The target is an Imm30 family immunity protein from Psychrobacillus, and the sequence used here may be just one domain of it.

Target sequence: MNVRSELKKIYSNRLLQSPTEVSEFEKALDNLINLGKTSIITELCMVFDDDTERYEVMFGLVHGIEHLYKESIEEGVYLIALAVPSIIDRAREWMEVLHFRILNHEQVRSIYANELTK

The site is a helical surface that mixes aromatic, aliphatic and charged side chains. The binder is an antibody Fv, numbered sequentially along each chain. Its residues are marked heavy or light, and unmarked residues belong to the target.

Starting design: VH: QVQLPESGPRLVKPSETLSLTCSVSGESISRGFRPWTWIRQHPGKGLEWIGNIQYGEPPYYSPSLKTRLTISIDTSKNQFYLRLNSATAADTAVYYCARLLSEDENRPSVPLGMDVWGQGTTVTVSS VL: DIVMTQSPLSLPVTPGEPASISCRSSQSLLNIVGKNFLDWYLQKPGQSPQLLIYLGSKRASGVPDRFSGSGSGTYFTLKISRVEAEDVGVYYCMQSFLAARTFGQGTKVEIK

In silico complex, binder last:
């Protein structure tokens, strides 16, 4: 499996405008999450887009990212913070959702606030 | 239109479980991205948030109540529930359920204010 | 927890005159995209609370335009431009910046 190829595939299908795009998105997401590599979190965050037509499917990306960082919380939160400047305009609503969920995890909240001050 | 009547026993003995039901009408409780809330108000005092529940997500609980508190949802009955174990006189209050406002019901959003409230039910914890 | 502090706690008013209530939070309620997660509620005598203002300044559906909210970060104000008899009750501010919501102590508004 080529991680770069799967990241490109999930990104290309992020607008979820057809059953084919949904299928390709979900397959790529499953493949990427099953690798279990926290290191890809920043690149996964690039996939968020406020113009997606299937918000319930895109929410699977939120859950996937949360799954990846549960074993490496400090690293995962840092990698999310690195993505924010690149996507805040394209994925403003999704970043608000992710931010809210982070802030409501007390351990994660303090780590994340420190990373955002950079 | 959307209505949230609360129901349950009005008198609870100390050490027993306080159990309340919020019956939702006018909207499906299984609608995504919309949390539902419990709030209480002690006699002569202000409002206190208890917790939120959203279909398909773990609930959020008040830190002060978390060890005694369970909030759950039953989509088949269109209801959500409050259970508060080991009740004491300090749990005497009016209990409200409420709906959280969504700017767009078809998009995920951060929960906003409580735009629809139940009428409230008084629960007394006393011997 | 975010502590919310209202002032005044009691506000006697004359109908037709303006009223103002302030609310301070122990930390900023401004999120990463510039929204202020501060609500105002009115609880009329014998009634459930009702939402007046959300996101610091937006009026909830059906709320008269004599109610306005302003402020940002840690300091917020609710204004009633011309108080009516039906505006009596207890006003609460609330932060929704965290899931663990907290209310101010309440401001009792009554006709003097």
């Amino acid at each position: 499996m080529n991680v770069r190829s799967e990241l490109k595939k999930i990104y290309s299908n992020r607008l979820l405008q057809s059953p084919t795009e949904v299928s390709e998105f979900e397959k790529a997401l499953d493949n990427l999450i099953n690798l279990g590599k926290t290191s890809i979190i920043t690149e996964l965050c690039m996939v968020f887009d406020d113009d997606t037509e299937r918000y319930e499917v895109m929410f699977g990306l939120v859950h996937g990212i949360e799954h990846l960082y549960k074993e490496s919380i400090e690293e995962g939160v840092y990698l999310i913070a690195l993505a924010v400047p690149s996507i805040i305009d394209r994925a403003r609503e999704w970043m608000e959702v992710l931010h809210f969920r982070i802030l409501n995890h007390e351990q994660v909240r303090s780590i994340y606030a420190n990373e955002l001050t950079k | 239109q959307v209505q949230l009547p609360e129901s349950g026993p009005r008198l609870v003995k100390p050490s027993e479980t306080l159990s309340l039901t919020c019956s939702v009408s006018g909207e499906s409780i299984s609608r995504g991205f919309r949390p539902w809330t419990w709030i209480r108000q002690h006699p002569g005092k202000g409002l206190e948030w208890i917790g939120n529940i959203q279909y398909g997500e773990p609930p959020y609980y008040s830190p002060s109540l978390k060890t005694r508190l369970t909030i759950s949802i039953d989509t088949s009955k269109n209801q959500f529930y409050l259970r508060l174990n080991s009740a004491t006189a300090a749990d005497t209050a009016v209990y409200y359920c409420a709906r959280l406002l969504s700017e767009d019901e078809n998009r995920p959003s951060v929960p906003l204010g409580m735009d629809v409230w139940g009428q409230g039910t008084t629960v007394t914890v006393s011997s | 927890d975010i502590v919310m502090t209202q002032s005044p706690l009691s506000l006697p008013v004359t109908p037709g005159e303006p009223a103002s209530i302030s609310c301070r939070s122990s930390q900023s309620l401004l999120n990463i995209v510039g929204k202020n997660f501060l609500d105002w509620y009115l609880q009329k005598p014998g009634q459930s609370p009702q939402l007046l203002i959300y996101l610091g300044s937006k009026r909830a559906s059906g709320v008269p335009d004599r109610f306005s909210g302003s402020g940002s970060g840690t300091y917020f104000t609710l204004k009633i431009s011309r108080v009516e008899a039906e505006d009596v009750g207890v006003y609460y501010c609330m932060q929704s910046f965290l899931a663990a919501r907290t209310f101010g102590q309440g401001t009792k508004v009554e006709i003097k």

At the start, the heavy chain covers Tyr55, Phe59 and Trp94, the light chain surrounds Glu96, and both reach Phe100 and Asn104. All structures here are predictions, and every binding outcome is computed from their interfaces rather than measured. Each mutant is compared with the working design, the best one up to that point.

## Mutant 1: both chains

Heavy Phe33Leu/Tyr60Phe/Arg107Met with light Ile32Phe gives a poorer predicted binder. Heavy Met107 rests against Asp50 but gives up the arginine's salt bridge to Glu93 and its hydrogen bonds to Tyr55 and the Asp50 backbone. Heavy Leu33 no longer reaches Phe59, and heavy Phe60 only grazes Asn104. Light Phe32 spreads onto Val84, Ile88 and Glu96. The lost heavy-chain contacts may explain the decline, but no substitution is isolated.

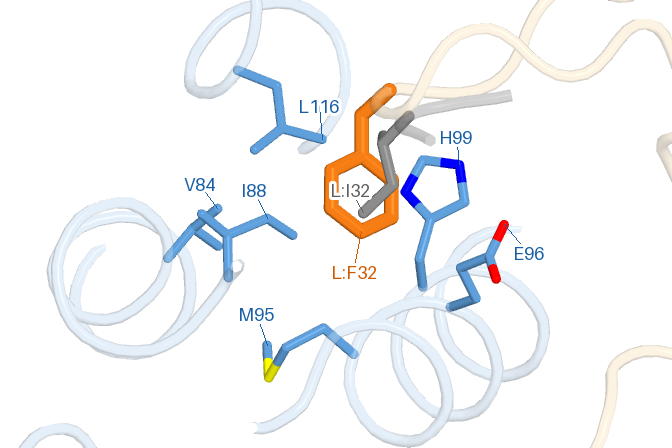
Light Ile32Phe near Ile88, Met95 and His99, with the old side chain in gray, the new one in orange and target residues in blue. Only one of the repeated predictions is pictured each time, with dashes for its possible hydrogen bonds; the discussion ignores those that don't recur across predictions.

## Mutant 2: heavy 107

With heavy Arg107Asp alone, predicted affinity decreases. The aspartate still lies against Tyr55, but the hydrogen bonds are gone, and a negative charge now sits beside Glu93 where there was a salt bridge. This acidic patch probably needs a positive partner.

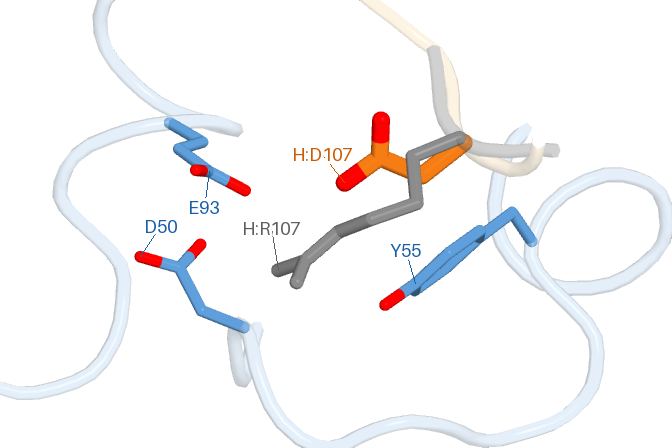
Heavy Arg107Asp with Asp50, Tyr55 and Glu93.

## Mutant 3: heavy 33

Heavy Phe33Trp increases predicted affinity. The phenylalanine in CDR-H1 lies against Tyr55 and Phe59, whereas the tryptophan contacts Glu56 and Phe59. Its larger ring plausibly covers this partly aromatic surface more fully. Heavy Trp33 enters the working design.

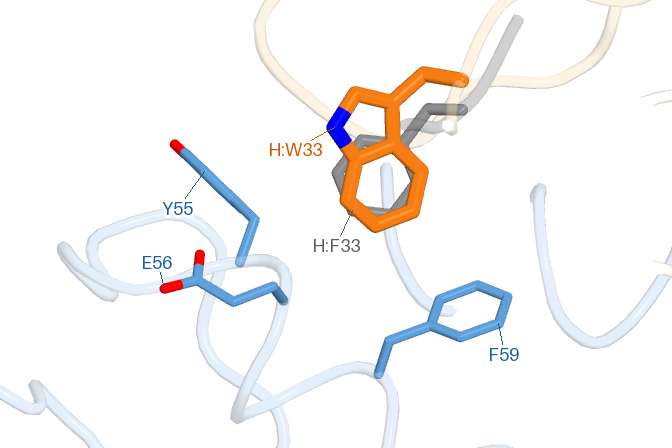
Heavy Phe33Trp beside Tyr55, Glu56 and Phe59.

## Mutant 4: light 37

Light Phe37Arg makes a better predicted binder and is carried forward. The phenylalanine in CDR-L1 hardly meets Glu96, while the arginine forms a salt bridge with it, the likely source of the gain. Nearby contacts also shift: heavy Val110 gains Val97, while heavy Pro111 leaves Phe100 and light Val33 leaves Ile88.

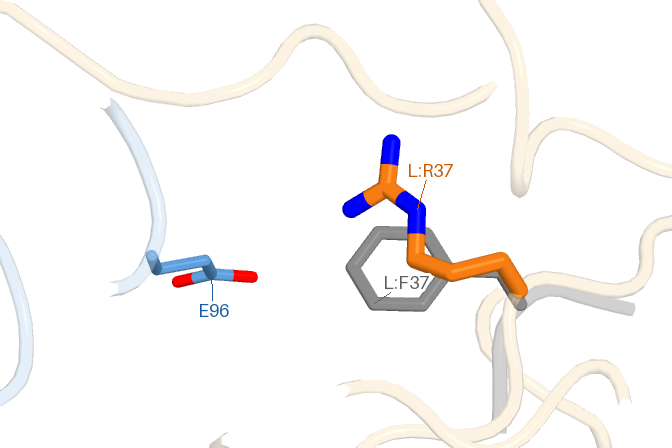
Light Phe37Arg and the target's Glu96.

## Mutant 5: light 33

Predicted affinity is much lower for light Val33Met. In the working design, the valine nestles against Arg92 and Glu96, and its backbone hydrogen-bonds to Arg92. Methionine keeps Glu96 and reaches Ile88 and Met95, but loses Arg92 altogether. A short, branched side chain may let the loop sit close enough for that backbone bond.

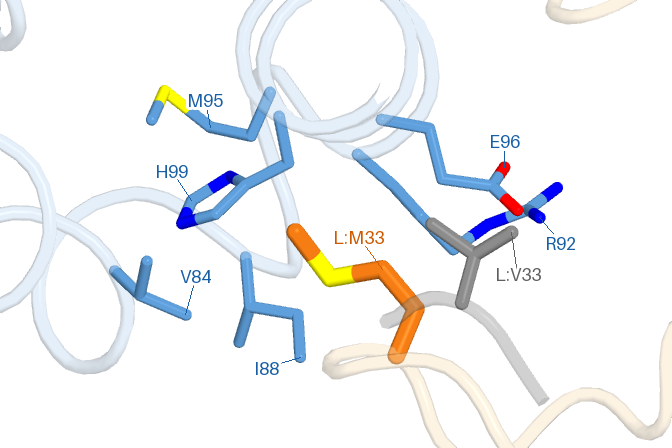
Light Val33Met among Ile88, Arg92, Met95 and Glu96.

## Mutant 6: light 37

Light Arg37Gln causes a large decrease in predicted affinity. The salt bridge to Glu96 disappears, and glutamine finds no lasting contact with the target. Heavy Val110 also loses Val97, though heavy Pro111 returns to Phe100. Since arginine outperforms both phenylalanine and glutamine, its charge and reach seem to matter more than polarity alone.

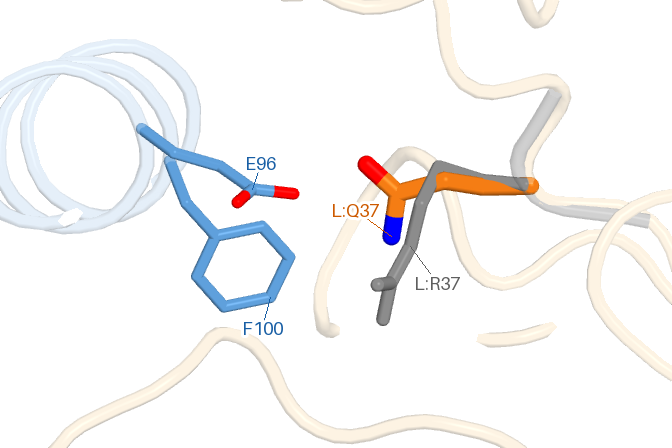
Light Arg37Gln with Glu96 and Phe100.

## Mutant 7: light 100

The light Ala100Pro mutant is a poorer predicted binder. This CDR-L3 position is peripheral, with alanine skimming Asn104 and proline skimming Arg109. Light Ala99 gains a backbone hydrogen bond to Arg109 but loses Phe100, and other contacts shift in both directions. Proline may reshape the loop, but the contacts give no clear explanation.

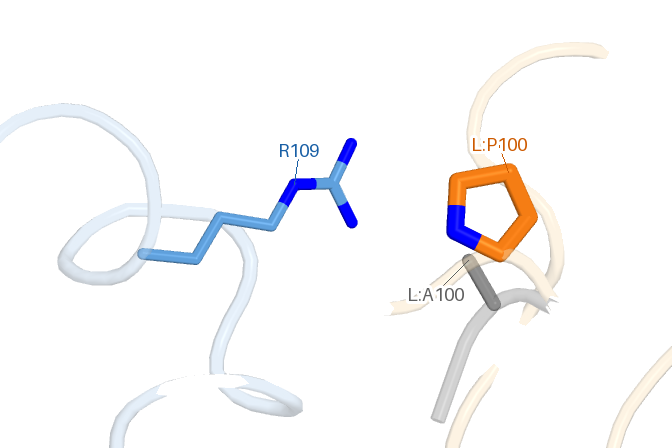
Light Ala100Pro near Arg109, with the old binder laid onto the new pose.

## Mutant 8: heavy 108

Heavy Pro108Glu lowers predicted affinity. The proline in CDR-H3 fits against the rings of Tyr55, Phe59 and Trp94, and glutamate retains only Phe59. A flexible, charged side chain is probably a poor match for an aromatic cluster that suits a compact, nonpolar ring.

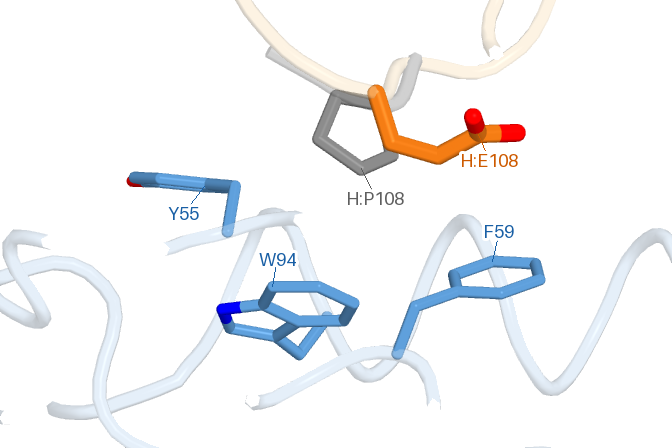
Heavy Pro108Glu against Tyr55, Phe59 and Trp94.

## Mutant 9: both chains

For heavy Gly32Arg/Arg107Lys with light Phe97Tyr/Ala99Leu, predicted affinity is higher. Heavy Arg32 forms a salt bridge with Glu56, where glycine had no stable contact. Heavy Lys107 preserves the Glu93 salt bridge and the Tyr55 contact, and light Tyr97 stays against Leu103. Light Leu99 keeps Phe100 and the backbone hydrogen bond to Asn104, and adds packing against Asn104.

Elsewhere, heavy Tyr60 gains a hydrogen bond to the Asn104 backbone, and heavy Pro111 regains Phe100. The added charge pair and closer packing could both help, but their contributions cannot be separated. All four substitutions join the working design.

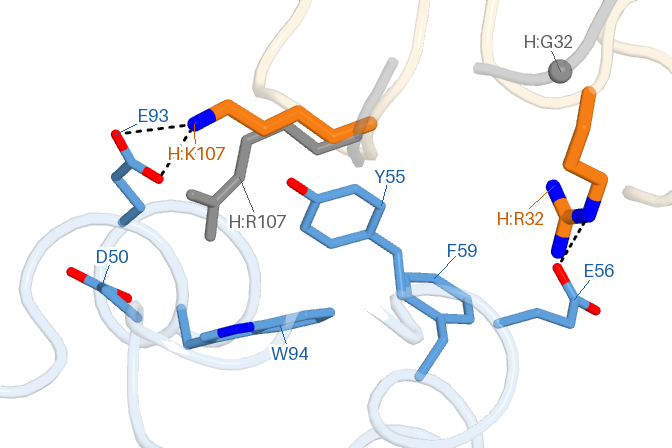
Heavy Arg107Lys and Gly32Arg with Tyr55, Glu56, Phe59 and Glu93.

## Mutant 10: both chains

Heavy Glu57Leu/Pro108Leu with light Asn31Gln/Leu98Tyr is a far poorer predicted binder. The complex cannot be modelled reliably, so the new contacts are unknown. In the working design, heavy Glu57 pairs with Arg101, heavy Pro108 sits in the aromatic cluster, light Asn31 hydrogen-bonds to Glu96, and light Leu98 lies against Leu103 and Arg109. Disturbing any of these could contribute.

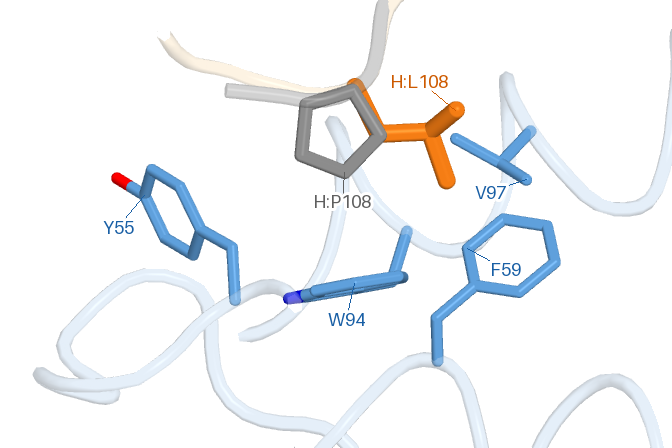
Heavy Pro108Leu with Tyr55, Phe59, Trp94 and Val97.

## Mutant 11: light 32

Predicted affinity decreases with light Ile32Tyr. The isoleucine contacts His99 and Leu116. Tyrosine keeps these, adds Ile88 and Met95, and hydrogen-bonds to the backbone of Met95 and Glu96, while heavy Val110 loses Val97. The added contacts do not account for the outcome, although the bulky ring may disturb the fit nearby.

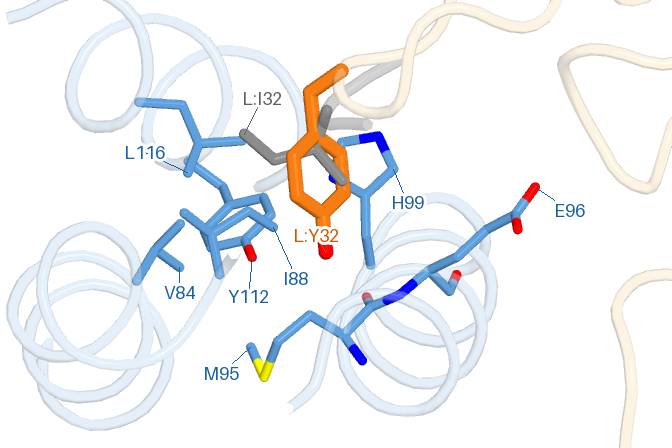
Light Ile32Tyr among Ile88, Met95, Glu96, His99 and Leu116.

## Mutant 12: both chains

Combining heavy Arg32Met with light Ile32Arg/Tyr97Val/Leu99Tyr lowers predicted affinity sharply. No dependable binding arrangement emerges. Heavy Met32 cannot form the Glu56 salt bridge, and light Arg32 puts a charge at a largely nonpolar patch. The other substitutions shrink the side chain facing Leu103 and enlarge the one facing Phe100 and Asn104. Which change matters most is unresolved.

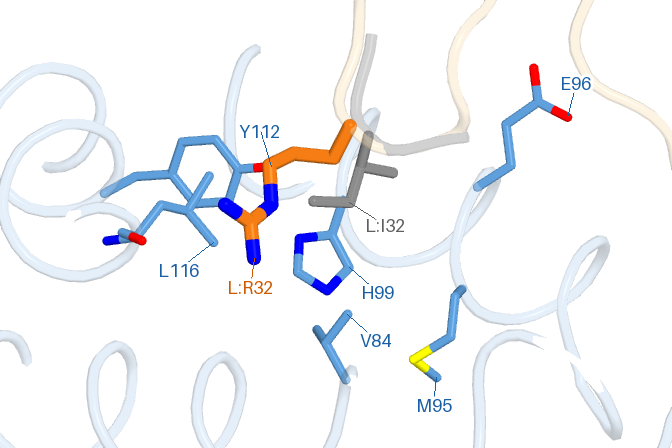
Light Ile32Arg near Met95, His99 and Leu116, with the mutant laid onto the earlier design's pose.

## Mutant 13: light 32

Light Ile32Val leaves predicted affinity essentially unchanged. Valine holds His99 and Leu116 and also touches Val84 and Met95. Either small, branched side chain appears to suit this patch, and the working design keeps isoleucine.

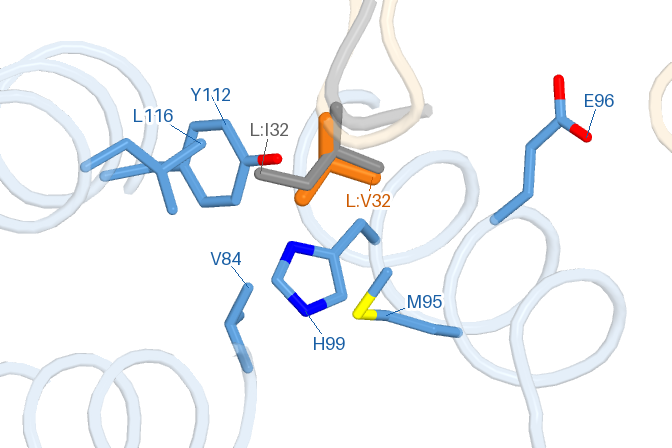
Light Ile32Val with Val84, Met95, His99 and Leu116.

## Mutant 14: both chains

Heavy Tyr60Gln/Asn106Arg with light Ser96Ala/Leu98Arg has lower predicted affinity. Heavy Gln60 loses the tyrosine's hydrogen bond and most of its contact with Asn104. Light Arg98 gives up Leu103 and brings a positive charge next to Arg109. Heavy 106 and light 96 remain at the fringes of Tyr55 and Phe100, respectively. The changes at heavy 60 and light 98 are the likelier causes, though neither is tested alone.

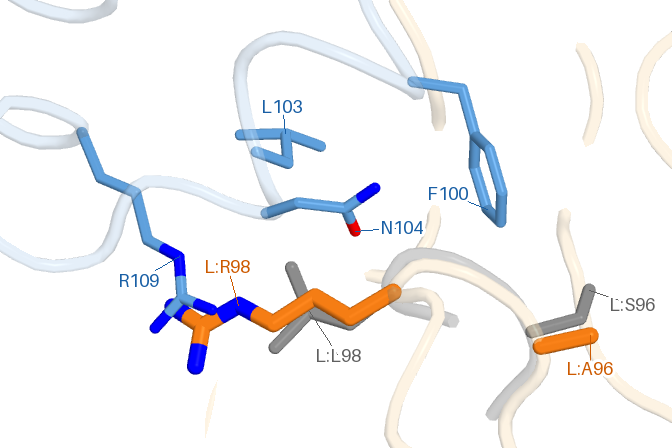
Light Leu98Arg and Ser96Ala with Phe100, Leu103, Asn104 and Arg109.

## Mutant 15: light 32

On its own, light Ile32Phe yields a poorer predicted binder. The ring keeps His99 and extends over Val84, Ile88, Met95 and Glu96, but leaves Leu116. Light Val33 loses Arg92, including the backbone hydrogen bond, and heavy Val110 loses Val97, as it does with light Tyr32. An aromatic residue here seems to gain its contacts at the expense of others.

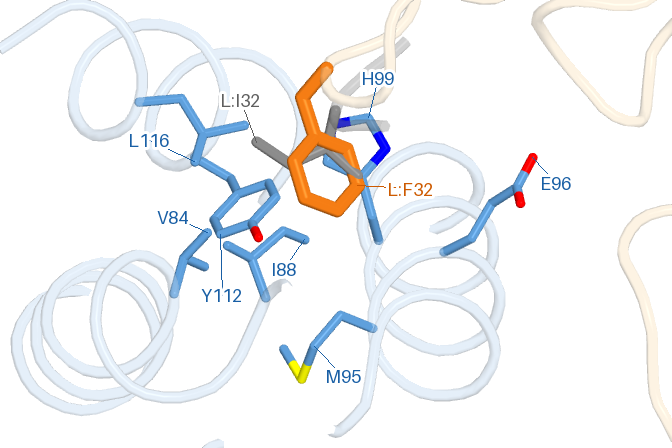
Light Ile32Phe among Val84, Ile88, Met95, His99 and Leu116.

## The final design

Mutant 9 is the best overall, carrying heavy Gly32Arg/Phe33Trp/Arg107Lys and light Phe37Arg/Phe97Tyr/Ala99Leu. Its predicted affinity is much higher than that of the starting design, and its interface is modelled with confidence.

Final design: VH: QVQLPESGPRLVKPSETLSLTCSVSGESISRRWRPWTWIRQHPGKGLEWIGNIQYGEPPYYSPSLKTRLTISIDTSKNQFYLRLNSATAADTAVYYCARLLSEDENKPSVPLGMDVWGQGTTVTVSS VL: DIVMTQSPLSLPVTPGEPASISCRSSQSLLNIVGKNRLDWYLQKPGQSPQLLIYLGSKRASGVPDRFSGSGSGTYFTLKISRVEAEDVGVYYCMQSYLLARTFGQGTKVEIK

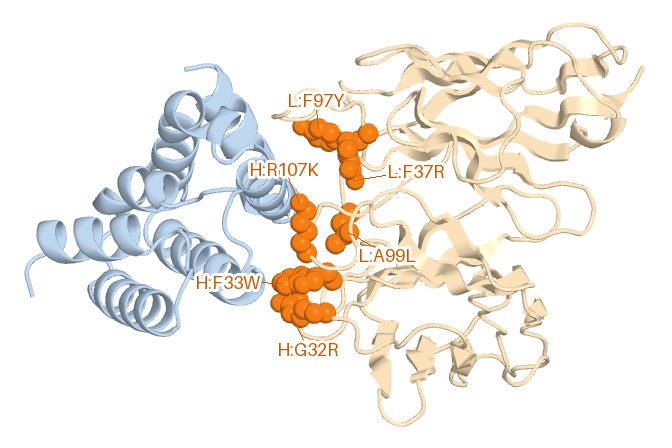
The final complex, with the target in pale blue, the binder in pale orange and side chains that differ from the start as orange spheres.

## What the target wants

The predictions favor positive charges facing the target's glutamates: heavy Arg32 at Glu56, lysine or arginine at heavy 107 for Glu93, and light Lys35 at Glu96, supported by a hydrogen bond from light Asn31. Arginine is also favored at light 37, although its salt bridge to Glu96 is not among the final model's main contacts. Heavy Glu57 supplies the opposite charge for Arg101.

The aromatic patch around Tyr55 and Phe59 is best served by a large ring at heavy 33 and a compact proline at heavy 108. Heavy Val110, heavy Pro111 and light Leu99 cover Phe100, light Tyr97 and Leu98 cover Leu103, and heavy Tyr60 and the light Leu99 backbone hydrogen-bond to Asn104. Support for these last groups comes from modelled contacts and combined substitutions only.

In CDR-L1, the predictions favor small, branched side chains: isoleucine or valine at light 32 and valine at light 33. They disfavor aromatics at light 32, methionine at light 33, glutamine at light 37, proline at light 100, acidic residues at heavy 107 and 108, and possibly a positive charge beside Arg109. Extra contacts tend not to raise predicted affinity when they displace existing ones.